Side-chain changes in a nanobody designed against a BSD domain-containing protein

The target was a BSD domain-containing protein from Candidatus Campbellbacteria, possibly a single domain of it, and the binder was a nanobody (VHH) of 116 residues. All structures and changes in binding described here were computed, not measured.

Target sequence: MKKQMTEIKIKNFLDDIKISHDAKDFWTRIAGKLSPEEIEAFIILKKENPQDLVRAIEILMRREKALLGKDTKTLKEIFEEEKNMFKDLI

Starting design: EVQLVESGGGLVQAGGSLGLSCSASGLTISFNIMGWYRQAPGKQREFVARIDNGGITDYADTVKGRFTISRDNAKNTVYLQMNSLKPEDTAVYYCSSVAATGRAYWGQGTLVTVSS

Numbering runs sequentially along each chain and follows no antibody scheme.

The starting design sat on a largely helical surface. Its Glu1 and Val2 met the target's Glu37, while CDR1 made backbone hydrogen bonds from Gly26 to the target's Ser35 and from Thr28 to the target's Glu38. Also in CDR1, Phe31 rested on the target's Lys33 and Leu34, and Ile33 on its Phe79 and Glu82. CDR2 gathered Arg50, Asp52, Ile56 and Asp58 around the target's Phe79, with Asn53 hydrogen-bonded to the target's Arg63. CDR3 set Val98, Ala100, Thr101 and Ala104 against mostly hydrophobic target residues. Each variant was made from the running best, initially this design, and compared with it.

1. The first variant combined V98Y and A99R in CDR3. Val98 had packed against the target's Phe86 and Ile90, and Ala99 had grazed Phe86. With these substitutions, the predicted affinity fell sharply. No reliable binding arrangement emerged, so new contacts could not be assigned. Both side chains grew and one gained a charge, which may have overloaded a close hydrophobic contact.

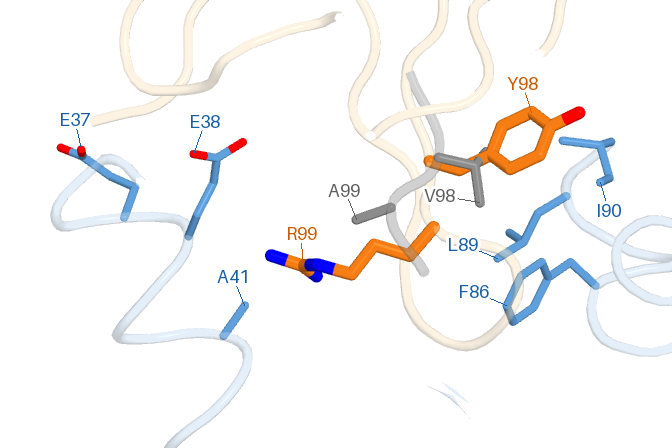
V98Y and A99R laid onto the earlier design's pose near target Glu37, Glu38, Ala41, Phe86, Leu89 and Ile90, with old side chains gray, new ones orange and target residues blue. Each close-up shows one of several predicted models, with close polar atoms joined by dashes; some don't hold up in repeat predictions, and the text doesn't count them.

2. I29V in CDR1 was paired with R103V in CDR3. Neither Ile29 nor Arg103 had made lasting contact with the target. The variant behaved as an improved binder in the prediction and became the running best, carrying both substitutions forward. Val29 stayed clear of the target, Val103 brushed the target's Ala41, and the binder's Ile33 lost its contact with Phe79. These small shifts did not explain the gain, and neither substitution could be credited alone.

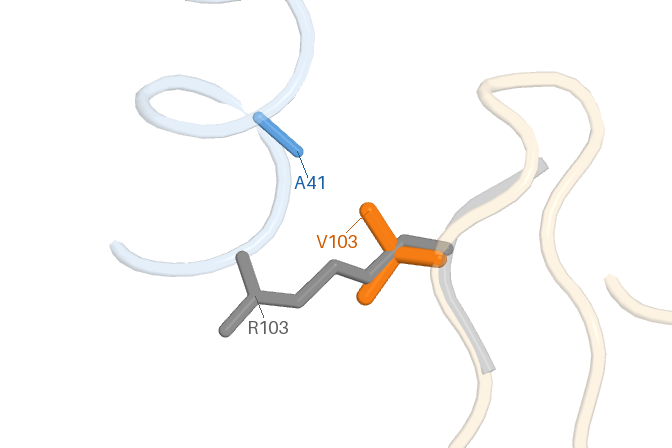
R103V beside the target's Ala41.

3. D58E and T101V came next. Asp58 in CDR2 had lain against the target's Phe79 and formed a salt bridge with its Lys83, while Thr101 in CDR3 had nestled among the target's Ala41, Phe42 and Leu45. With both made, binding was likely to be much poorer, and the binder could not be placed with confidence. Although both looked conservative, glutamate reaches farther than aspartate and valine lacks threonine's hydroxyl; either difference might have mattered.

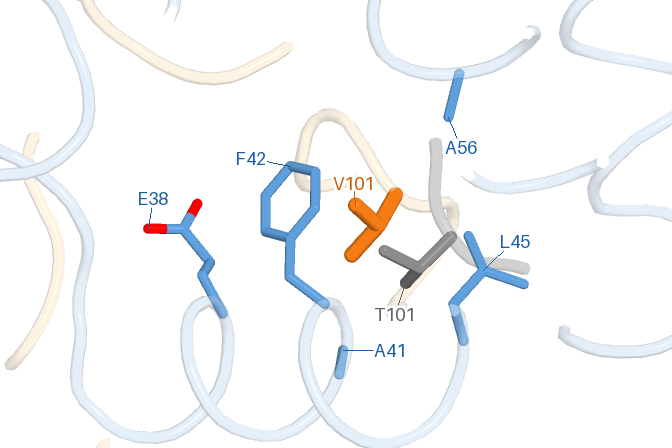
T101V among the target's Glu38, Ala41, Phe42, Leu45 and Ala56.

4. This variant joined N32W in CDR1 to R50S in CDR2. Asn32 had only skimmed the target's Glu38. Arg50 had packed against the target's Phe79 and Lys83, despite sharing the lysine's positive charge. The computed affinity dropped steeply, and the pose became uncertain. Any relief of charge repulsion was perhaps outweighed by lost arginine packing or by the bulk of tryptophan.

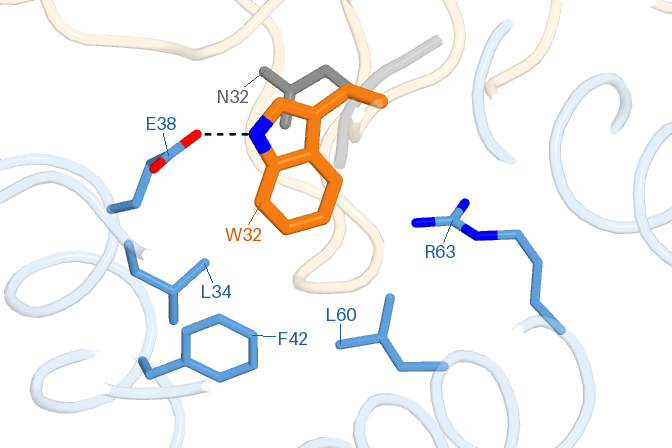
N32W with the target's Leu34, Glu38, Phe42, Leu60 and Arg63.

5. A104D altered a CDR3 alanine that lay in light contact with the target's Leu89. The variant was modelled as a severely compromised binder, with no dependable pose. A carboxylate beside leucine could lose contact with water without gaining a polar partner, which may explain why such a marginal position mattered.

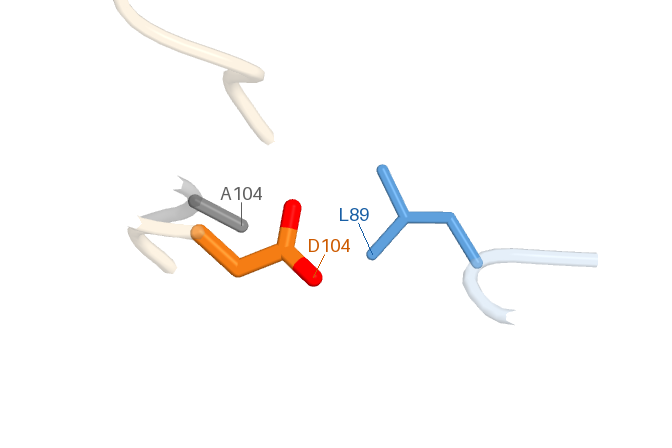
A104D laid onto the earlier design's pose beside the target's Leu89.

6. I56V shortened a CDR2 side chain that had packed against the target's Leu75, Lys76 and Phe79. With this substitution, binding was likely to be comparable, and the running best was retained. Val56 reached the same target residues. Valine keeps the branched, nonpolar character of isoleucine, so the missing carbon apparently contributed little.

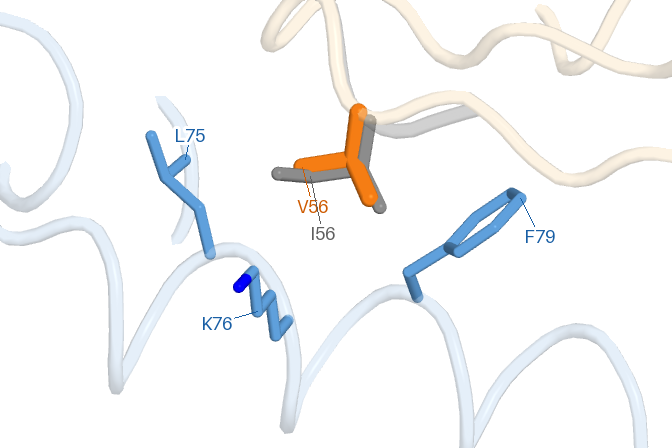
I56V against the target's Leu75, Lys76 and Phe79.

7. F31H in CDR1 was combined with N53Y in CDR2. Phe31 had rested on the target's Lys33 and Leu34, and Asn53 had both touched and hydrogen-bonded to its Arg63. The predicted affinity fell a long way, leaving no trustworthy structure of the complex. Histidine may have been too polar for the leucine contact, or tyrosine too large for the space beside the arginine.

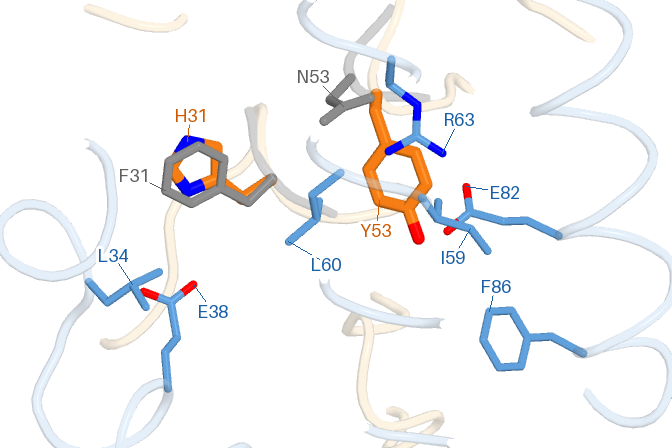
F31H and N53Y laid onto the earlier design's pose near the target's Leu34, Glu38, Ile59, Leu60, Arg63, Glu82 and Phe86.

8. T28I was tried together with I56V. Thr28 had hydrogen-bonded to the target's Glu38 through both backbone and side chain, and Ile56 had met the target's Leu75, Lys76 and Phe79. The variant behaved as a much weaker binder in the prediction, and its placement was unresolved. Since I56V alone had been neutral, suspicion fell on T28I, whose side chain cannot donate a hydrogen bond to glutamate.

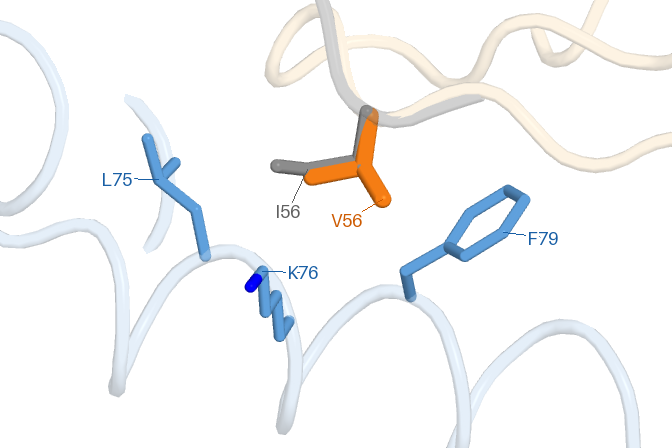
I56V laid onto the earlier design's pose by the target's Leu75, Lys76 and Phe79.

9. L27P accompanied I56A. Leu27 in CDR1 had leaned on the target's Glu38, and Ile56 on its Leu75, Lys76 and Phe79. With this pair, binding was expected to be far poorer, and no convincing pose was found. Proline may have distorted the stretch of backbone that bonded to the target, while alanine may have left too little side chain for packing.

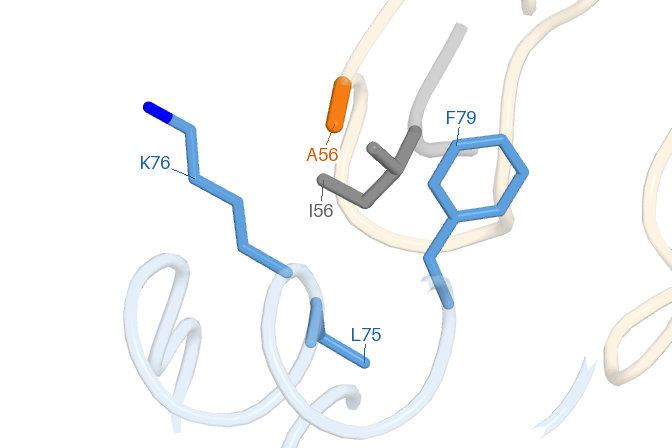
I56A facing the target's Leu75, Lys76 and Phe79.

10. I56T was then made alone, at the isoleucine lying against the target's Leu75, Lys76 and Phe79. The modelled affinity fell heavily, and the binder's position was no longer well defined. Threonine is nearly the shape of the tolerated valine, with a hydroxyl in place of a methyl group. That comparison suggested that this patch needed a nonpolar partner.

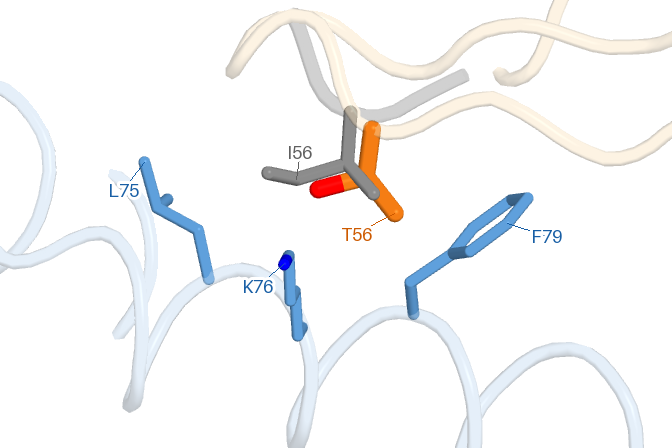
I56T next to the target's Leu75, Lys76 and Phe79.

11. L27W and N32R changed two CDR1 residues near the target's Glu38, which Leu27 had packed against and Asn32 had just reached. The variant was predicted to be a badly compromised binder and gave no reliable pose. Arginine might in principle pair with glutamate, but either of these larger side chains could have crowded the loop.

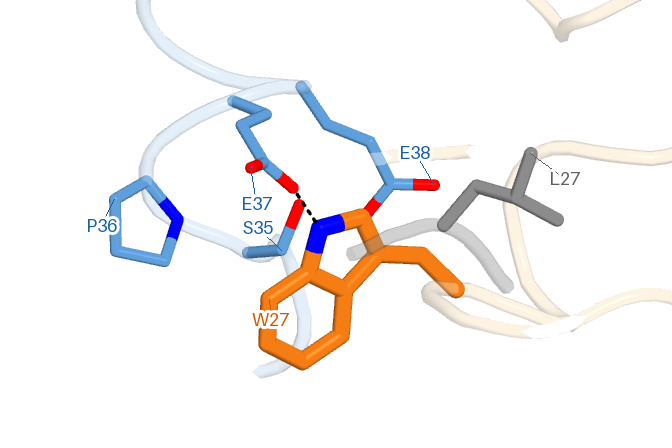
L27W near the target's Ser35, Pro36, Glu37 and Glu38.

12. L27H replaced the same leucine, the one against the target's Glu38, with no other change. Binding was likely to be poorer. His27 packed against the target's Ser35 and Glu38, and the binder's Ile33 regained Phe79. However, the backbone hydrogen bonds from Gly26 to target Ser35 and from Thr28 to target Glu38 disappeared, as did Phe31's contact with target Lys33. The ring seemed to gain its own contact at the expense of the loop's alignment.

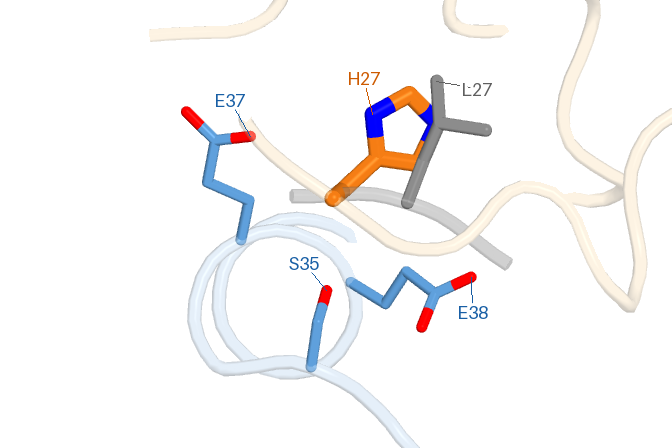
L27H with the target's Ser35, Glu37 and Glu38.

13. S30E placed a negative charge in CDR1, where Ser30 had had no consistent contact with the target. The predicted affinity rose, and this variant became the running best. Glu30 made no steady contact either, but the neighboring Phe31 now also reached the target's Ile30 and Leu60. The benefit may therefore have been indirect, through a loop position that seated the aromatic ring better.

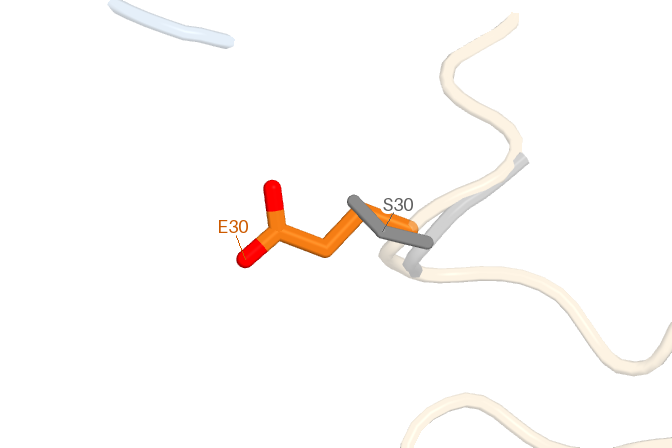
S30E, with no target residue close enough to be drawn.

14. L27I was combined with F31Y. Leu27 had packed against the target's Glu38, and Phe31 against its Ile30, Lys33, Leu34 and Leu60. In the prediction, the variant behaved as a binder equivalent to the running best, and it was not carried forward. Ile27 only grazed the target's Ser35 and Glu38, while Tyr31 lost Lys33 but kept the hydrophobic partners. Retaining an aliphatic side chain and an aromatic ring probably preserved the essentials.

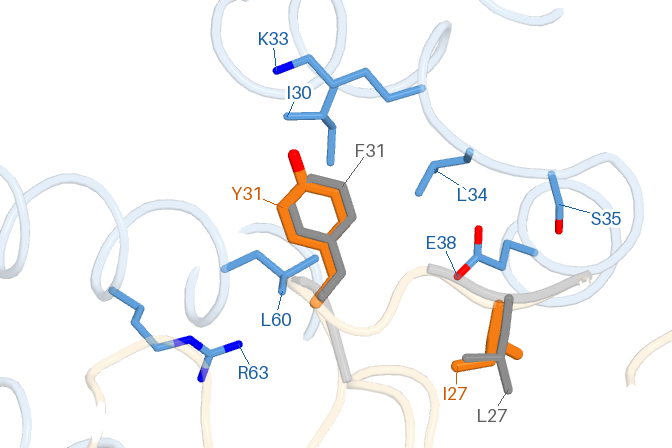
F31Y and L27I among the target's Ile30, Lys33, Leu34, Ser35, Glu38, Leu60 and Arg63.

15. T101M lengthened the CDR3 residue that sat among the target's Ala41, Phe42 and Leu45. With methionine there, binding was expected to be much poorer, and no settled pose was obtained. Hydrophobic surroundings evidently did not welcome just any hydrophobic side chain. Together with the earlier variant containing valine, this hinted that threonine's compact shape, and possibly its hydroxyl, mattered.

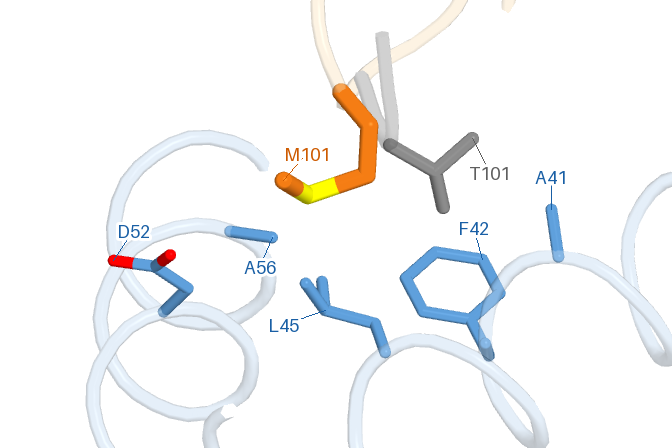
T101M near the target's Ala41, Phe42, Leu45, Asp52 and Ala56.

16. L27Y again exchanged the CDR1 leucine resting on the target's Glu38. The computed affinity fell markedly. Tyr27 made only glancing contact with the target's Ser35 and Glu38, the backbone hydrogen bonds of Gly26 and Thr28 were lost, and the binder's Ile33 no longer packed against target Phe86. The echo of the histidine variant suggested that a ring here displaced CDR1.

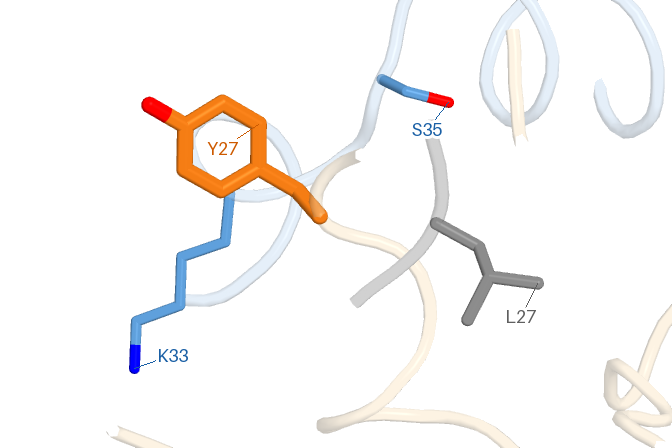
L27Y near the target's Lys33 and Ser35, with the old binder laid onto the new pose.

17. G26E was paired with D58L. Gly26 had made a backbone hydrogen bond to the target's Ser35, and Asp58 had touched its Phe79 and paired with its Lys83. The variant was modelled as a strongly compromised binder. Glu26 kept the backbone bond but pressed against the like-charged target Glu37, while Leu58 kept Phe79 and gave up the salt bridge. The binder's Leu27 and Ile56 also lost target Glu38 and Lys76, respectively. Added repulsion and lost attraction were both plausible causes.

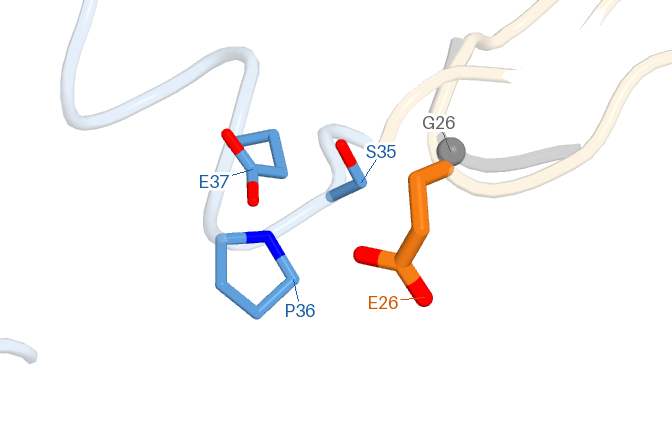
G26E beside the target's Ser35, Pro36 and Glu37.

18. N53G and I56V both trimmed CDR2. In the running best, Asn53 had packed against the target's Arg63, and Ile56 against its Leu75, Lys76 and Phe79. With both made, binding was likely to be far better, and the variant became the running best. Gly53 lightly touched the target's Arg63 and Leu67, and Val56 kept the isoleucine's partners. The binder's Phe31 lost target Lys33, and its Ile33 lost target Phe86.  I56V had been neutral in an earlier background, pointing to N53G or the combination. Glycine may have freed the loop or made room for the target's Arg63, which formed a salt bridge with the binder's Asp52 in this design.

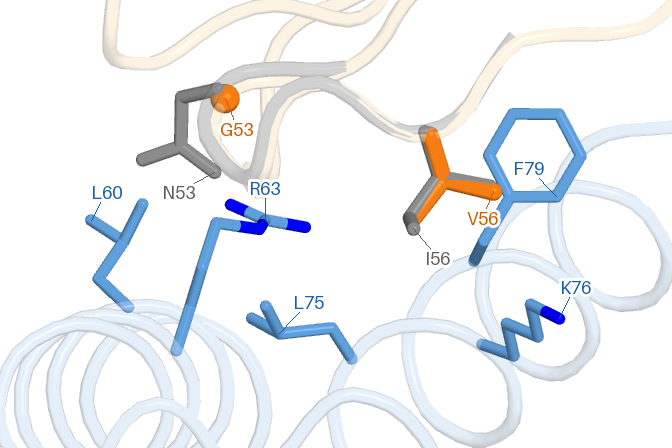
I56V and N53G with the target's Leu60, Arg63, Leu75, Lys76 and Phe79.

19. T28N was combined with A100R. Thr28 had hydrogen-bonded to the target's Glu38, and Ala100 in CDR3 had fitted against its Ala56 and Leu60. The predicted affinity fell steeply. Asn28 kept the bonds to Glu38, packed against it and added a bond to the backbone of target Lys33. Arg100 left Ala56 and lay against the target's Ile59, Leu60, Glu82 and Phe86. The binder's Phe31 regained target Lys33, while its Arg50 stopped packing on target Lys83. A large charged residue in a mostly nonpolar site was the likelier problem, though it was not tested alone.

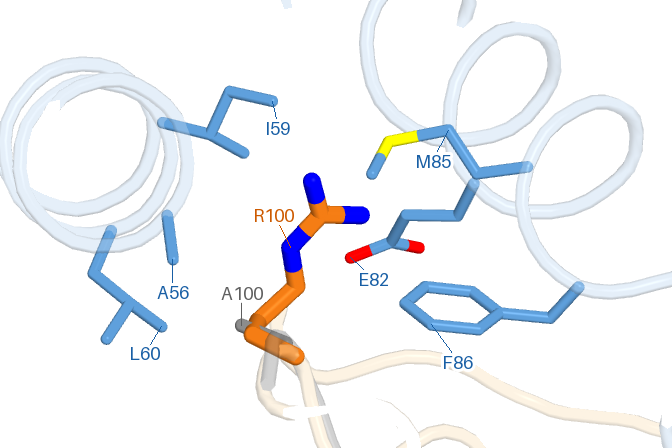
A100R among the target's Ala56, Ile59, Leu60, Glu82, Met85 and Phe86.

The best design overall was variant 18, carrying I29V, S30E, N53G, I56V and R103V. It was predicted to bind far better than the starting design, and its interface was modelled with confidence.

Final design: EVQLVESGGGLVQAGGSLGLSCSASGLTVEFNIMGWYRQAPGKQREFVARIDGGGVTDYADTVKGRFTISRDNAKNTVYLQMNSLKPEDTAVYYCSSVAATGVAYWGQGTLVTVSS

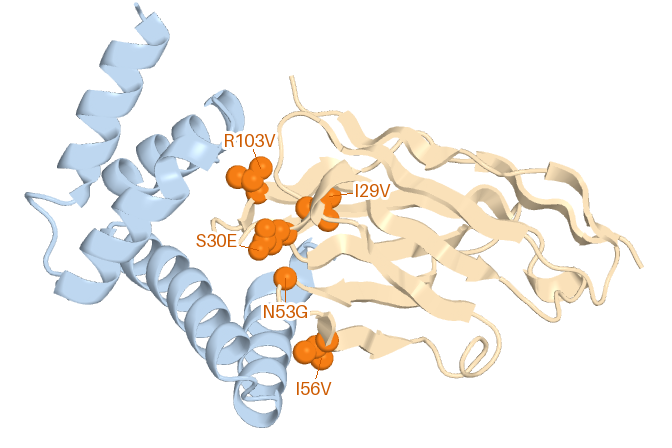
The whole final complex, with the target pale blue, the binder pale orange and the side chains that differ from the start as orange spheres.

Against this target, the predictions favor a CDR1 whose Gly26 and Thr28 hold their hydrogen bonds to the target's Ser35 and Glu38. That appears to require an aliphatic residue at binder position 27 and a side-chain hydrogen-bond donor at 28. Position 31 suits phenylalanine, or probably tyrosine, against the target's Ile30, Leu34 and Leu60. Glutamate is favored at 30, as are the paired valines at 29 and 103, despite little direct contact.

In CDR2, the predictions favor glycine at 53 alongside a branched nonpolar residue at 56, facing the target's Leu75, Lys76 and Phe79. The best design also keeps Arg50 on the target's Phe79, with Asp52 and Asp58 paired to the target's Arg63 and Lys83. In CDR3, compact residues are favored: Val98 against the target's Phe86 and Ile90, Ala100 against its Ala56 and Leu60, and Thr101 against its Ala41, Phe42 and Leu45.

The clearest things to avoid are histidine or tyrosine at binder position 27, threonine at 56, methionine at 101 and aspartate at 104. On the weaker evidence of paired substitutions, the predictions also disfavor an acid at 26, bulk at 32 or 98 to 100, and replacement of Asp58.